# Substitutions in a minibinder against holo-[acyl-carrier-protein] synthase

The target is holo-[acyl-carrier-protein] synthase from Gammaproteobacteria: MAVIIGIGVDIVDVNRIARLLDRFGYRFLRKILVEREFKAELSERRLAAYLAKQFAAKEAVSKALGTGVRAGVGFRSIKVLRDPYGKPYVELSGQAAEQAEMLGARFIHISLSDERDFAIAYATASSMI

The starting design is a minibinder of 74 residues: QDDDWYGYSPEEREERAEEFLEEHGDEAKEVLKKYKENGNDYSGLTEKELSIHDEYIMLTLTSNNPLIIAMLNQ

A model of the two together, with the target as the first chain:
């Protein structure tokens, strides 16, 4: 049986993300996303929804890694990617990977959803599949 | 090595927002005004102004402090 080490959930207001994106542009987007997470030309609304899902997912993963996640674990060390079928998965690097190793968290699983105004992410950190 | 995320707990995030407002609040208001007057453009900001602006952006994402939010509106 899988041993669950941590779980996290986060919900993000898409309209708040849309407003920040409109106000601050690409500099804001780069605070959340790494290059591998960029998507080609999206409408402003679709980009805001995507960014809200990415932010919620990174927050949920950081919560699943525990409240003891050390300073310096940032959005750049948690990548939220899609496989060829569109299924989201997580790659950890840097201090996020170190935290996962310290906890014995071998696997990160996520699920994402969005409605018109909100994006939600759920994450588990586990020692076994 | 740019660390864009400060504090892990909700309490730590709000503490950082309060420290920012105490130390840089007036400067941040002027930087946001300058940014807006430039047509939402960074080209007229000094390195110090950019640093303050970047920290403010992250606080709008990570804190629910009403003064941080109010500055976004004006």
């Amino acid at each position: 049986m899988a041993v669950i080490i941590g779980i996290g959930v986060d919900i993000v207001d898409v309209n708040r993300i849309a407003r920040l994106l409109d106000r601050f542009g690409y500099r804001f987007l780069r605070k959340i996303l790494v290059e591998r997470e960029f998507k080609a030309e999206l409408s402003e609304r679709r980009l805001a929804a995507y960014l809200a899902k990415q932010f919620a997912a990174k927050e949920a993963v950081s919560k699943a890694l525990g409240t003891g996640v050390r300073a310096g674990v940032g959005f750049r060390s948690i990548k939220v990617l899609r496989d060829p079928y569109g299924k989201p998965y997580v790659e950890l690097s840097g201090q996020a990977a170190e935290q996962a190793e310290m906890l014995g968290a071998r696997f990160i699983h996520i699920s994402l959803s969005d409605e018109r105004d909100f994006a939600i992410a759920y994450a588990t950190a586990s020692s076994m599949i | 090595q740019d660390d864009d995320w400060y504090g892990y707990s909700p309490e730590e995030r709000e503490e950082r927002a309060e420290e920012f407002l105490e130390e840089h609040g007036d400067e941040a208001k002027e930087v946001l005004k300058k940014y807006k007057e430039n047509g939402n453009d960074y080209s007229g900001l000094t390195e110090k102004e950019l640093s303050i602006h970047d920290e403010y952006i992250m606080l709008t994402l990570t804190s629910n402090n009403p003064l941080i939010i109010a500055m976004l509106n004006q």

The site is largely helical. Target residues Leu20, Phe24, Phe28, Ile32, Phe55 and Phe75 offer a hydrophobic surface, accompanied by the positive charges of Arg16, Arg19, Arg23, Arg27 and Lys31. The binder's second helix covers this surface with Ile57, Met58, Thr60 and Leu61, while its Asp54 pairs with target Arg27 and Lys31. From the first helix, binder Arg13 reaches target Glu59.

All structures and binding effects described here, however plausible, are computed predictions and have not been measured. Each step is compared with the parent sequence, the best design up to that point.

## Step 1: T60Y and N73W

If T60Y and N73W are applied to the binder, predicted binding falls sharply. In the parent, Thr60 lies against target Leu20 and shares a backbone hydrogen bond with target Arg16, while Asn73, in the third helix, has no stable partner. The variant cannot be placed reliably. A tyrosine ring may crowd the space that threonine fills, although the tryptophan could also contribute.

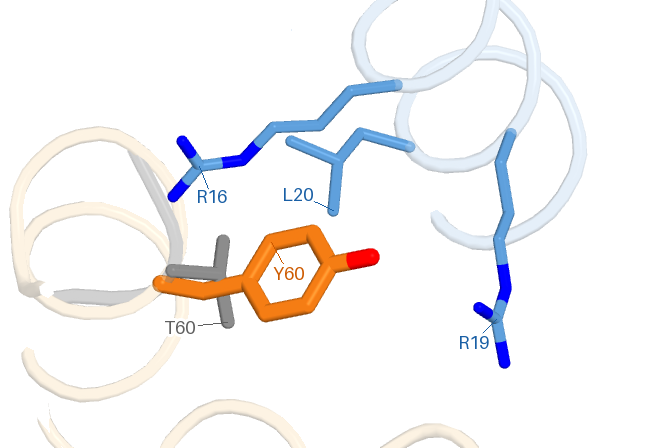
T60Y overlaid on the parent's pose, with the old side chain gray, the new one orange and target Arg16, Arg19 and Leu20 blue. Here and below, any dashes link polar atoms that lie close in one sampled model; the description keeps to bonds found in a majority of the models.

## Step 2: R13E and L50K

In terms of binding, the R13E/L50K variant is predicted to be severely impaired. Binder Arg13 originally forms a salt bridge with target Glu59, and binder Leu50, in the second helix, grazes target Arg27. No convincing complex emerges after the change. Each substitution would bring like charges together, so repulsion at either place is a reasonable explanation.

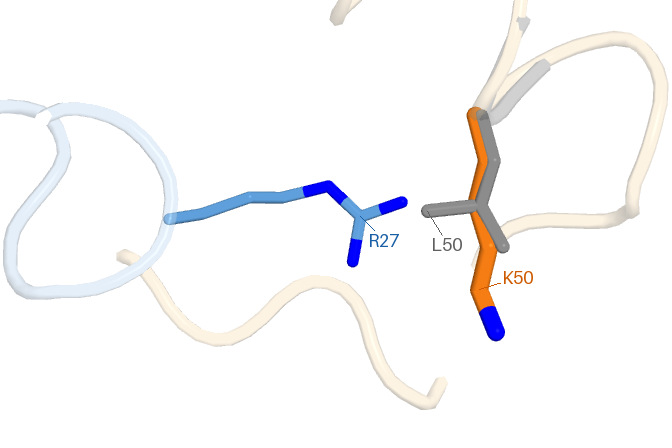
L50K overlaid on the parent's pose, beside target Arg27.

## Step 3: Y8F and L72K

Computed against the parent sequence, Y8F with L72K is strongly negative for binding. The parent's loop residue Tyr8 touches target Arg70 and Ala71 and hydrogen-bonds to the Arg70 backbone. Its Leu72, in the third helix, covers target Leu20 and Phe24. The variant's position is uncertain. Phenylalanine lacks the tyrosine hydroxyl, and lysine would put a charge against a nonpolar surface, which is plausibly the greater cost.

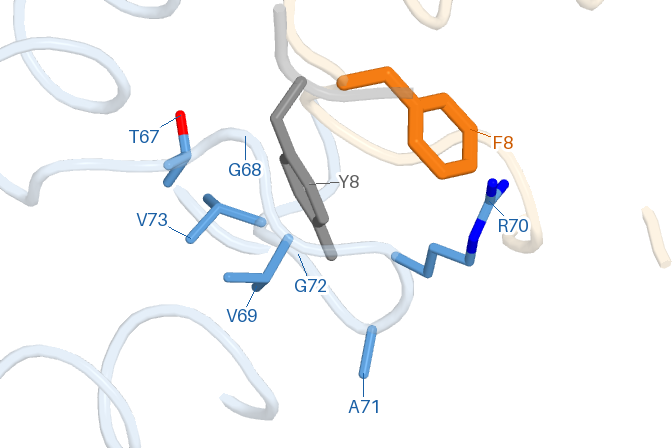
Y8F beside the target segment from Thr67 to Val73.

## Step 4: H53Q and Y56F

Predicted binding strength for the H53Q/Y56F variant is higher than for the parent sequence. Both positions, in the second helix, contact target Phe24 before and after. Elsewhere, binder Tyr42 gains contact with Phe24 as binder Leu72 loses it, and binder Glu12 forms a salt bridge with target Arg70. A flexible amide and a less polar ring may fit better around Phe24, but their effects cannot be separated. Both substitutions are carried forward.

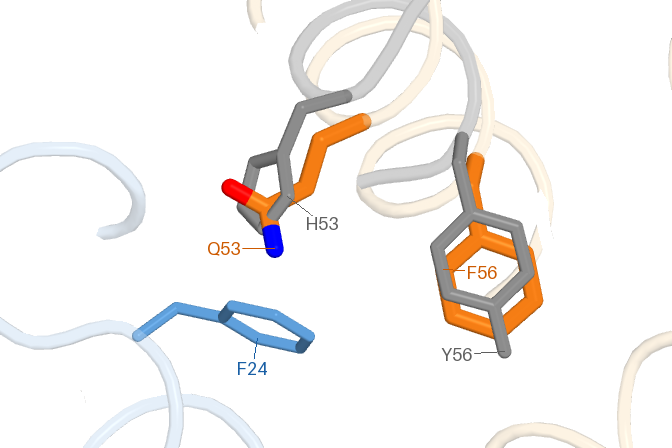
H53Q and Y56F around target Phe24.

## Step 5: L32W and T60D

With L32W and T60D applied, binding is expected to go down. In the binder's first helix, Trp32 keeps leucine's contact with target Phe24 and adds target Arg23, while binder Phe56 loses touch with Phe24. Binder Asp60 retains the backbone hydrogen bond to target Arg16 but gives up target Leu20. Aspartate lacks threonine's methyl group and probably suits that nonpolar neighbor poorly; the large indole may also disturb the packing.

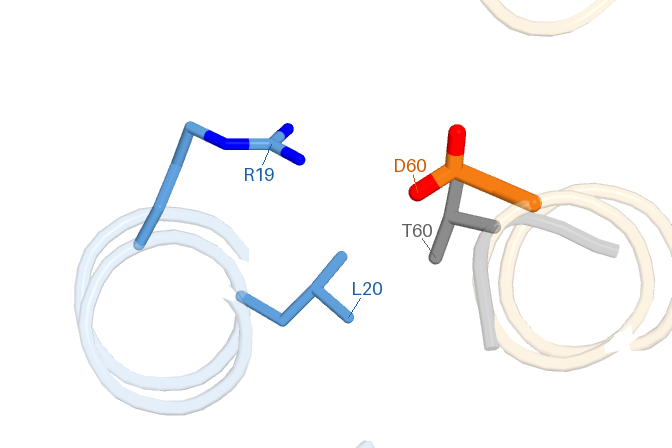
T60D near target Arg19 and Leu20.

## Step 6: L59V, L67E and I69E

In modelled binding, the L59V/L67E/I69E variant is improved. Binder positions 59 and 67 make no lasting target contact in either form. In the third helix, Ile69 only brushes target Arg16, whereas Glu69 forms salt bridges with target Arg16 and Arg19. Binder Ser63 gains a backbone hydrogen bond to Arg16, and the binder's Glu12 bridge disappears. Charge complementarity is a likely contributor, though it is not isolated. All three substitutions join the parent sequence.

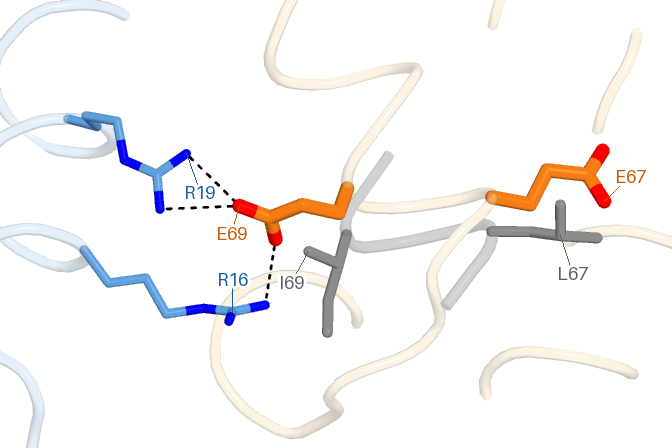
I69E and L67E with target Arg16 and Arg19.

## Step 7: L72Y and N73W

The computed effect of L72Y with N73W is strongly negative for binding. In the parent, Leu72 shares a backbone hydrogen bond with target Arg23, and Asn73 hydrogen-bonds to target Arg19. The variant has no dependable bound arrangement. Adjacent bulky rings may be difficult to accommodate at this end of the third helix.

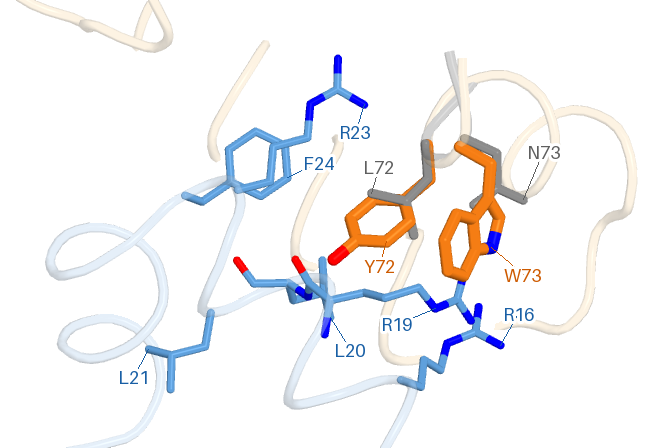
L72Y and N73W overlaid on the parent's pose, near target Arg19, Leu20, Arg23 and Phe24.

## Step 8: R13H and N73Q

Modelled binding strength for the R13H/N73Q variant is far lower than for the parent sequence. Binder His13 scarcely reaches target Glu59, and the salt bridge is gone. Binder Gln73 skims target Arg19 and Arg23 without asparagine's hydrogen bond, and binder Leu50 leaves target Arg27. Histidine is shorter than arginine and mostly neutral, so this result, like step 2, suggests a need for a long, positive side chain at position 13.

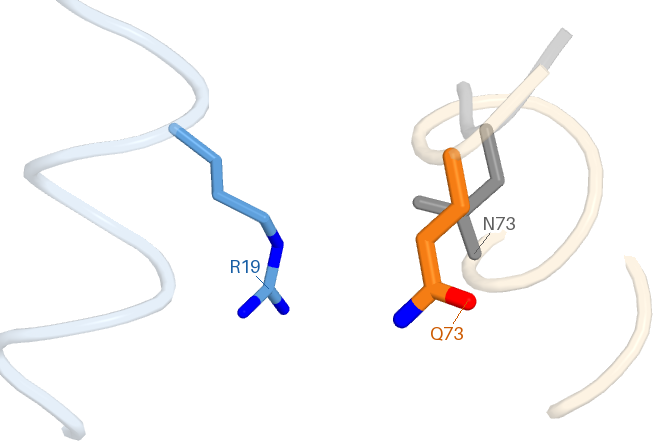
N73Q beside target Arg19.

## Step 9: Q53L and D54E

If Q53L and D54E are applied, predicted binding stays about flat. Binder Leu53 contacts target Phe24 as glutamine does. The longer Glu54 keeps the salt bridge to target Arg27 but loses that to target Lys31. New contacts elsewhere, including binder Met58 with target Ile32, may compensate. Neither substitution is retained.

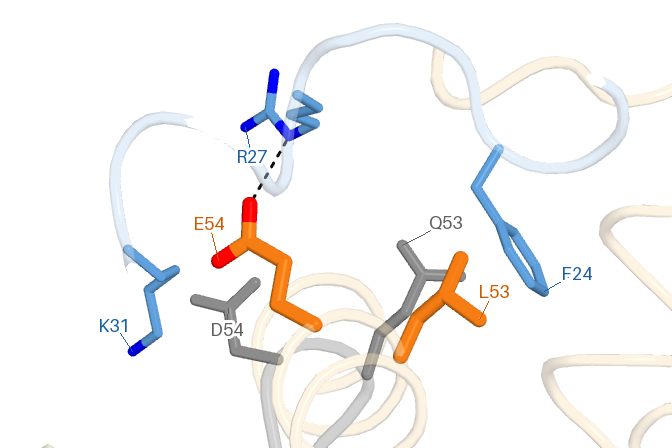
D54E and Q53L with target Phe24, Arg27 and Lys31.

## Step 10: P10E, F20Y and Y42D

As for binding, the P10E/F20Y/Y42D variant is predicted to be essentially unchanged. Binder positions 10 and 20, in the first helix, stay out of steady contact. The loop residue Tyr42 lies against target Phe24 and Arg27 and hydrogen-bonds to the Phe24 backbone; Asp42 instead forms a salt bridge with Arg27. Charge pairing may roughly repay the lost ring contacts. The parent sequence stands.

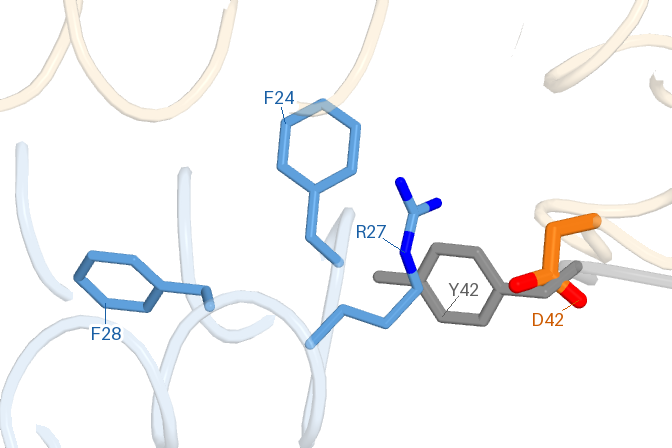
Y42D near target Phe24, Arg27 and Phe28.

## Step 11: I57K and L61F

Computed against the parent sequence, I57K with L61F is highly unfavorable for binding. Binder Ile57 normally rests on target Phe24 and Phe28, and binder Leu61 sits among target Leu20, Phe28, Ile32 and Phe55. The variant finds no trustworthy placement. Burying lysine costs it its hydration, and phenylalanine may be too large for the leucine's space; either could disrupt this hydrophobic center.

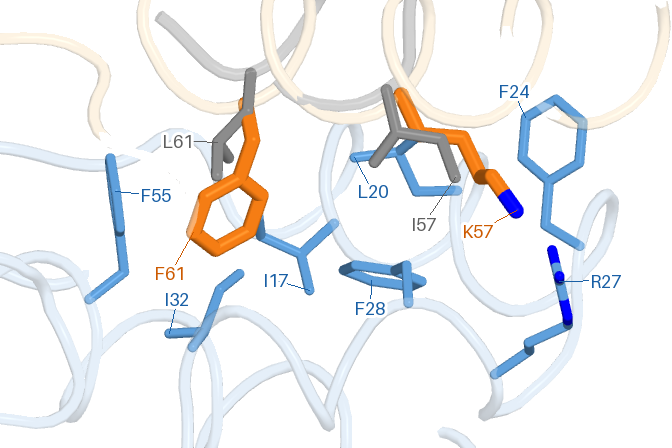
L61F and I57K among target Leu20, Phe24, Phe28, Ile32 and Phe55.

## Step 12: D2W, Y8E and S63W

Predicted binding strength for the D2W/Y8E/S63W variant is much lower than for the parent sequence. All three positions lie in binder loops. Trp2, like Asp2, has no regular partner. Glu8 contacts target Arg70, where Tyr8 only grazed target Val69. Trp63 loses serine's backbone hydrogen bond to target Arg16. Tryptophan may fit that loop badly, but these contacts do not fully explain so large a loss.

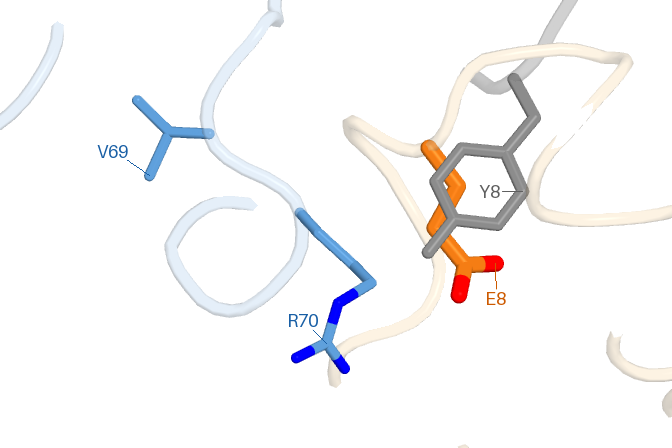
Y8E beside target Val69 and Arg70.

## Step 13: Y35I, Y42E and T62K

When Y35I, Y42E and T62K are introduced, modelled binding goes down. Binder Tyr35, in the first helix, contacts target Arg23 and Phe24 and hydrogen-bonds to the Arg23 backbone; Ile35 does none of this. Binder Glu42 pairs with target Arg27, and binder Lys62 lies against target Phe55. Since an acid at position 42 is tolerated in step 10, suspicion falls more on the loss of Tyr35, although Lys62 may share the cost.

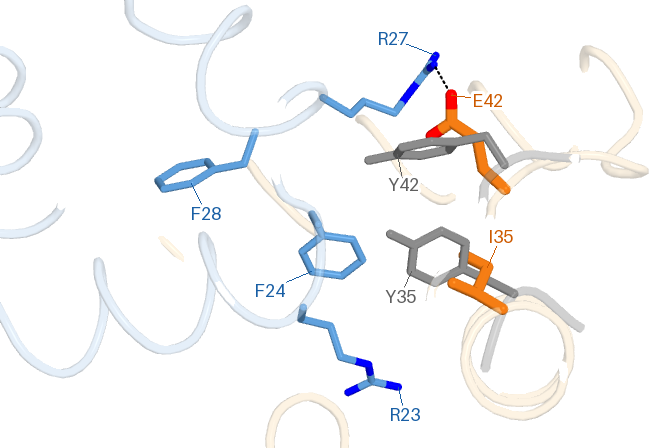
Y42E and Y35I with target Arg23, Phe24, Arg27 and Phe28.

## Step 14: L32K and T62V

In predicted binding, the L32K/T62V variant is greatly impaired. Binder position 32 trades nonpolar contact with target Phe24 for a positive charge close to target Arg23. In the second helix, Val62 loses threonine's faint contact with target Phe75. Repulsion and lost packing at position 32 offer the simpler explanation.

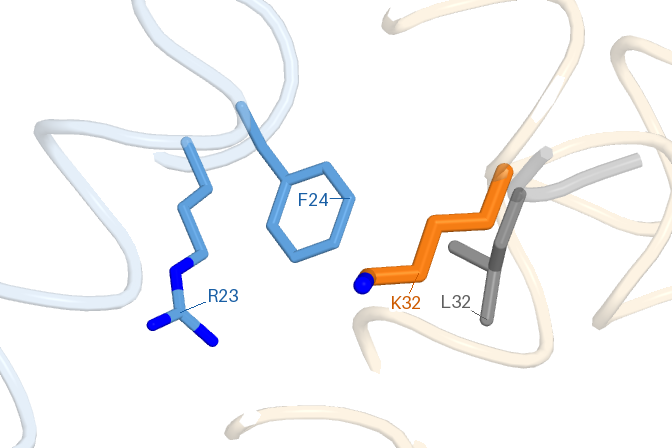
L32K beside target Arg23 and Phe24.

## Step 15: L50N and N64E

The computed outcome of L50N with N64E is strongly negative for binding. Binder Asn50 keeps leucine's contact with target Arg27 and adds a hydrogen bond, while the loop residue Glu64 turns a marginal contact with target Arg16 into a salt bridge. These apparent gains do not explain the result. The binder also shifts on the target, so the new polar contacts may come at the expense of overall fit.

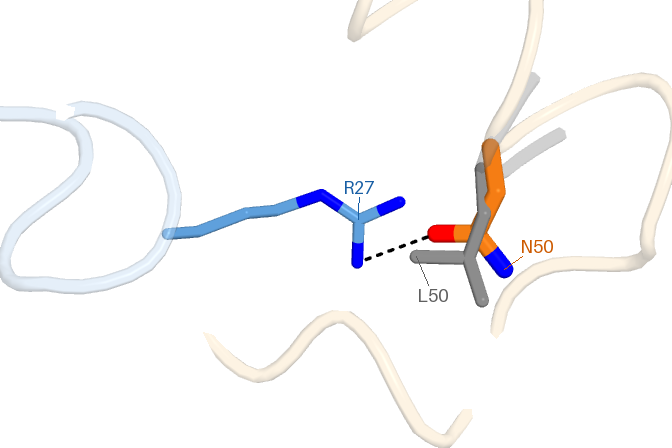
L50N beside target Arg27.

## Step 16: G44A and N73Y

Binding strength for the G44A/N73Y variant is predicted to be higher than for the parent sequence. Binder Tyr73 lies against target Arg19, replacing asparagine's hydrogen bond. Binder Leu72 gains packing and a backbone hydrogen bond with the same arginine, while binder Glu69 loses its bridge to it. Position 44 stays out of contact, though alanine may stiffen its loop.

Aromatic rings often pack well against arginine. The tryptophan in steps 1 and 7 is larger and comes with different companions, which may explain the contrast. Neither G44A nor N73Y is tested alone, and both are carried forward.

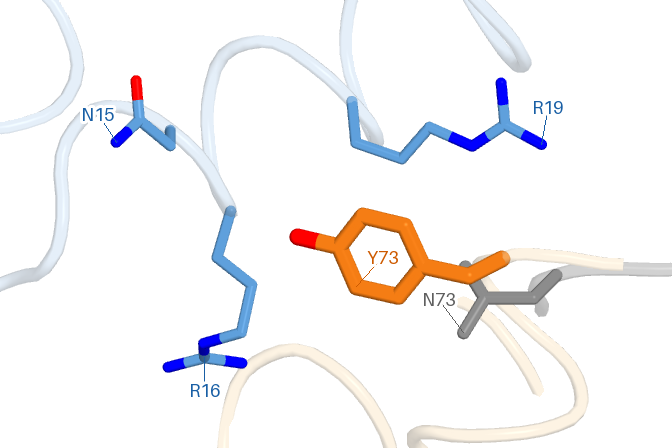
N73Y with target Asn15, Arg16 and Arg19.

## Step 17: Q53F, T60I and E69Q

If Q53F, T60I and E69Q are applied, binding is expected to drop steeply. Binder Phe53 keeps target Phe24 and adds target Arg27, while binder Tyr42 loses its packing against Phe24. Binder Ile60 preserves threonine's contacts, and position 69 only skims target Arg16 in either form. The contacts leave the size of the loss unexplained. Added bulk, or removal of a negative charge near the target's arginines, may matter.

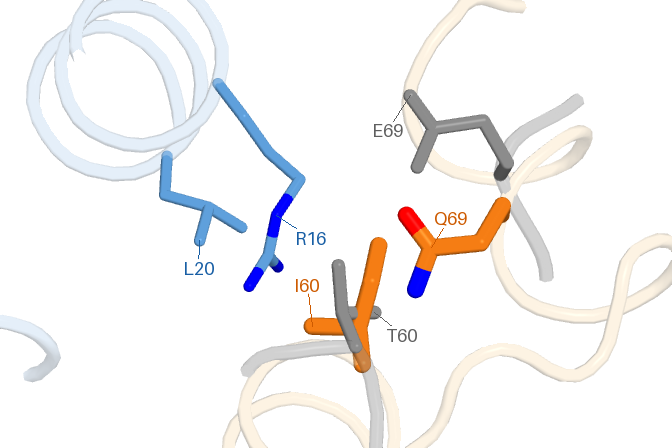
T60I and E69Q near target Arg16 and Leu20.

## Step 18: D3Q and Y8A

In computed binding, the D3Q/Y8A variant is about unchanged. Binder Gln3 loses aspartate's fleeting contacts with target Gly74, Phe75 and Arg76. Binder Ala8 still touches target Arg70 and adds a hydrogen bond between its backbone and that of target Val69. The ring at this loop position therefore seems dispensable in this parent. The substitutions are not kept.

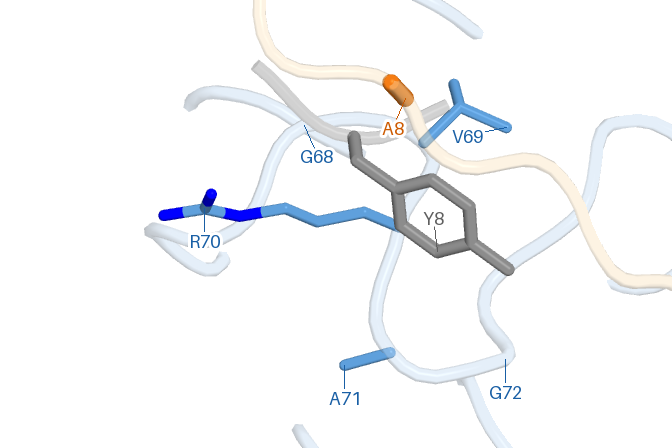
Y8A beside the target segment from Gly68 to Gly72.

## The resulting design

The best design comes from step 16 and carries G44A, H53Q, Y56F, L59V, L67E, I69E and N73Y. It is predicted to bind far better than the starting design, and its interface is modelled with confidence.

Its sequence is: QDDDWYGYSPEEREERAEEFLEEHGDEAKEVLKKYKENGNDYSALTEKELSIQDEFIMVTLTSNNPEIEAMLYQ

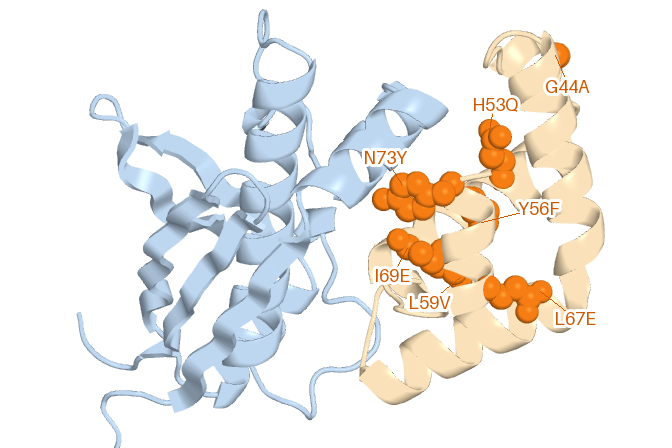
The final complex, with the target pale blue, the binder pale orange and side chains that differ from the start as orange spheres.

## What this target wants from a binder

The predictions favor a nonpolar center on the second helix, with binder Ile57, Met58 and Leu61 covering target Phe24, Phe28, Ile32, Phe55 and Phe75, and a small Thr60 beside target Leu20. Binder Leu32, Tyr35, Tyr42, Gln53 and Phe56 surround target Phe24. On the third helix, they favor Leu72 against target Arg19 and Leu20, with Tyr73 alongside Arg19.

Around this center, the favored charges complement the target: binder Arg13 for target Glu59, an acid at binder position 54 for target Arg27 and Lys31, and binder Glu69 near target Arg16. Binder positions 8, 42 and 53 appear more permissive, accepting alanine, aspartate and leucine respectively.

The predictions argue against lysine at binder positions 32, 50, 57 and 72, against replacing Arg13, Tyr35 or Thr60, and against large rings at 61, 63 and 72. Because every step combines substitutions, these preferences remain inferences, and an added salt bridge or hydrogen bond does not by itself ensure better predicted binding.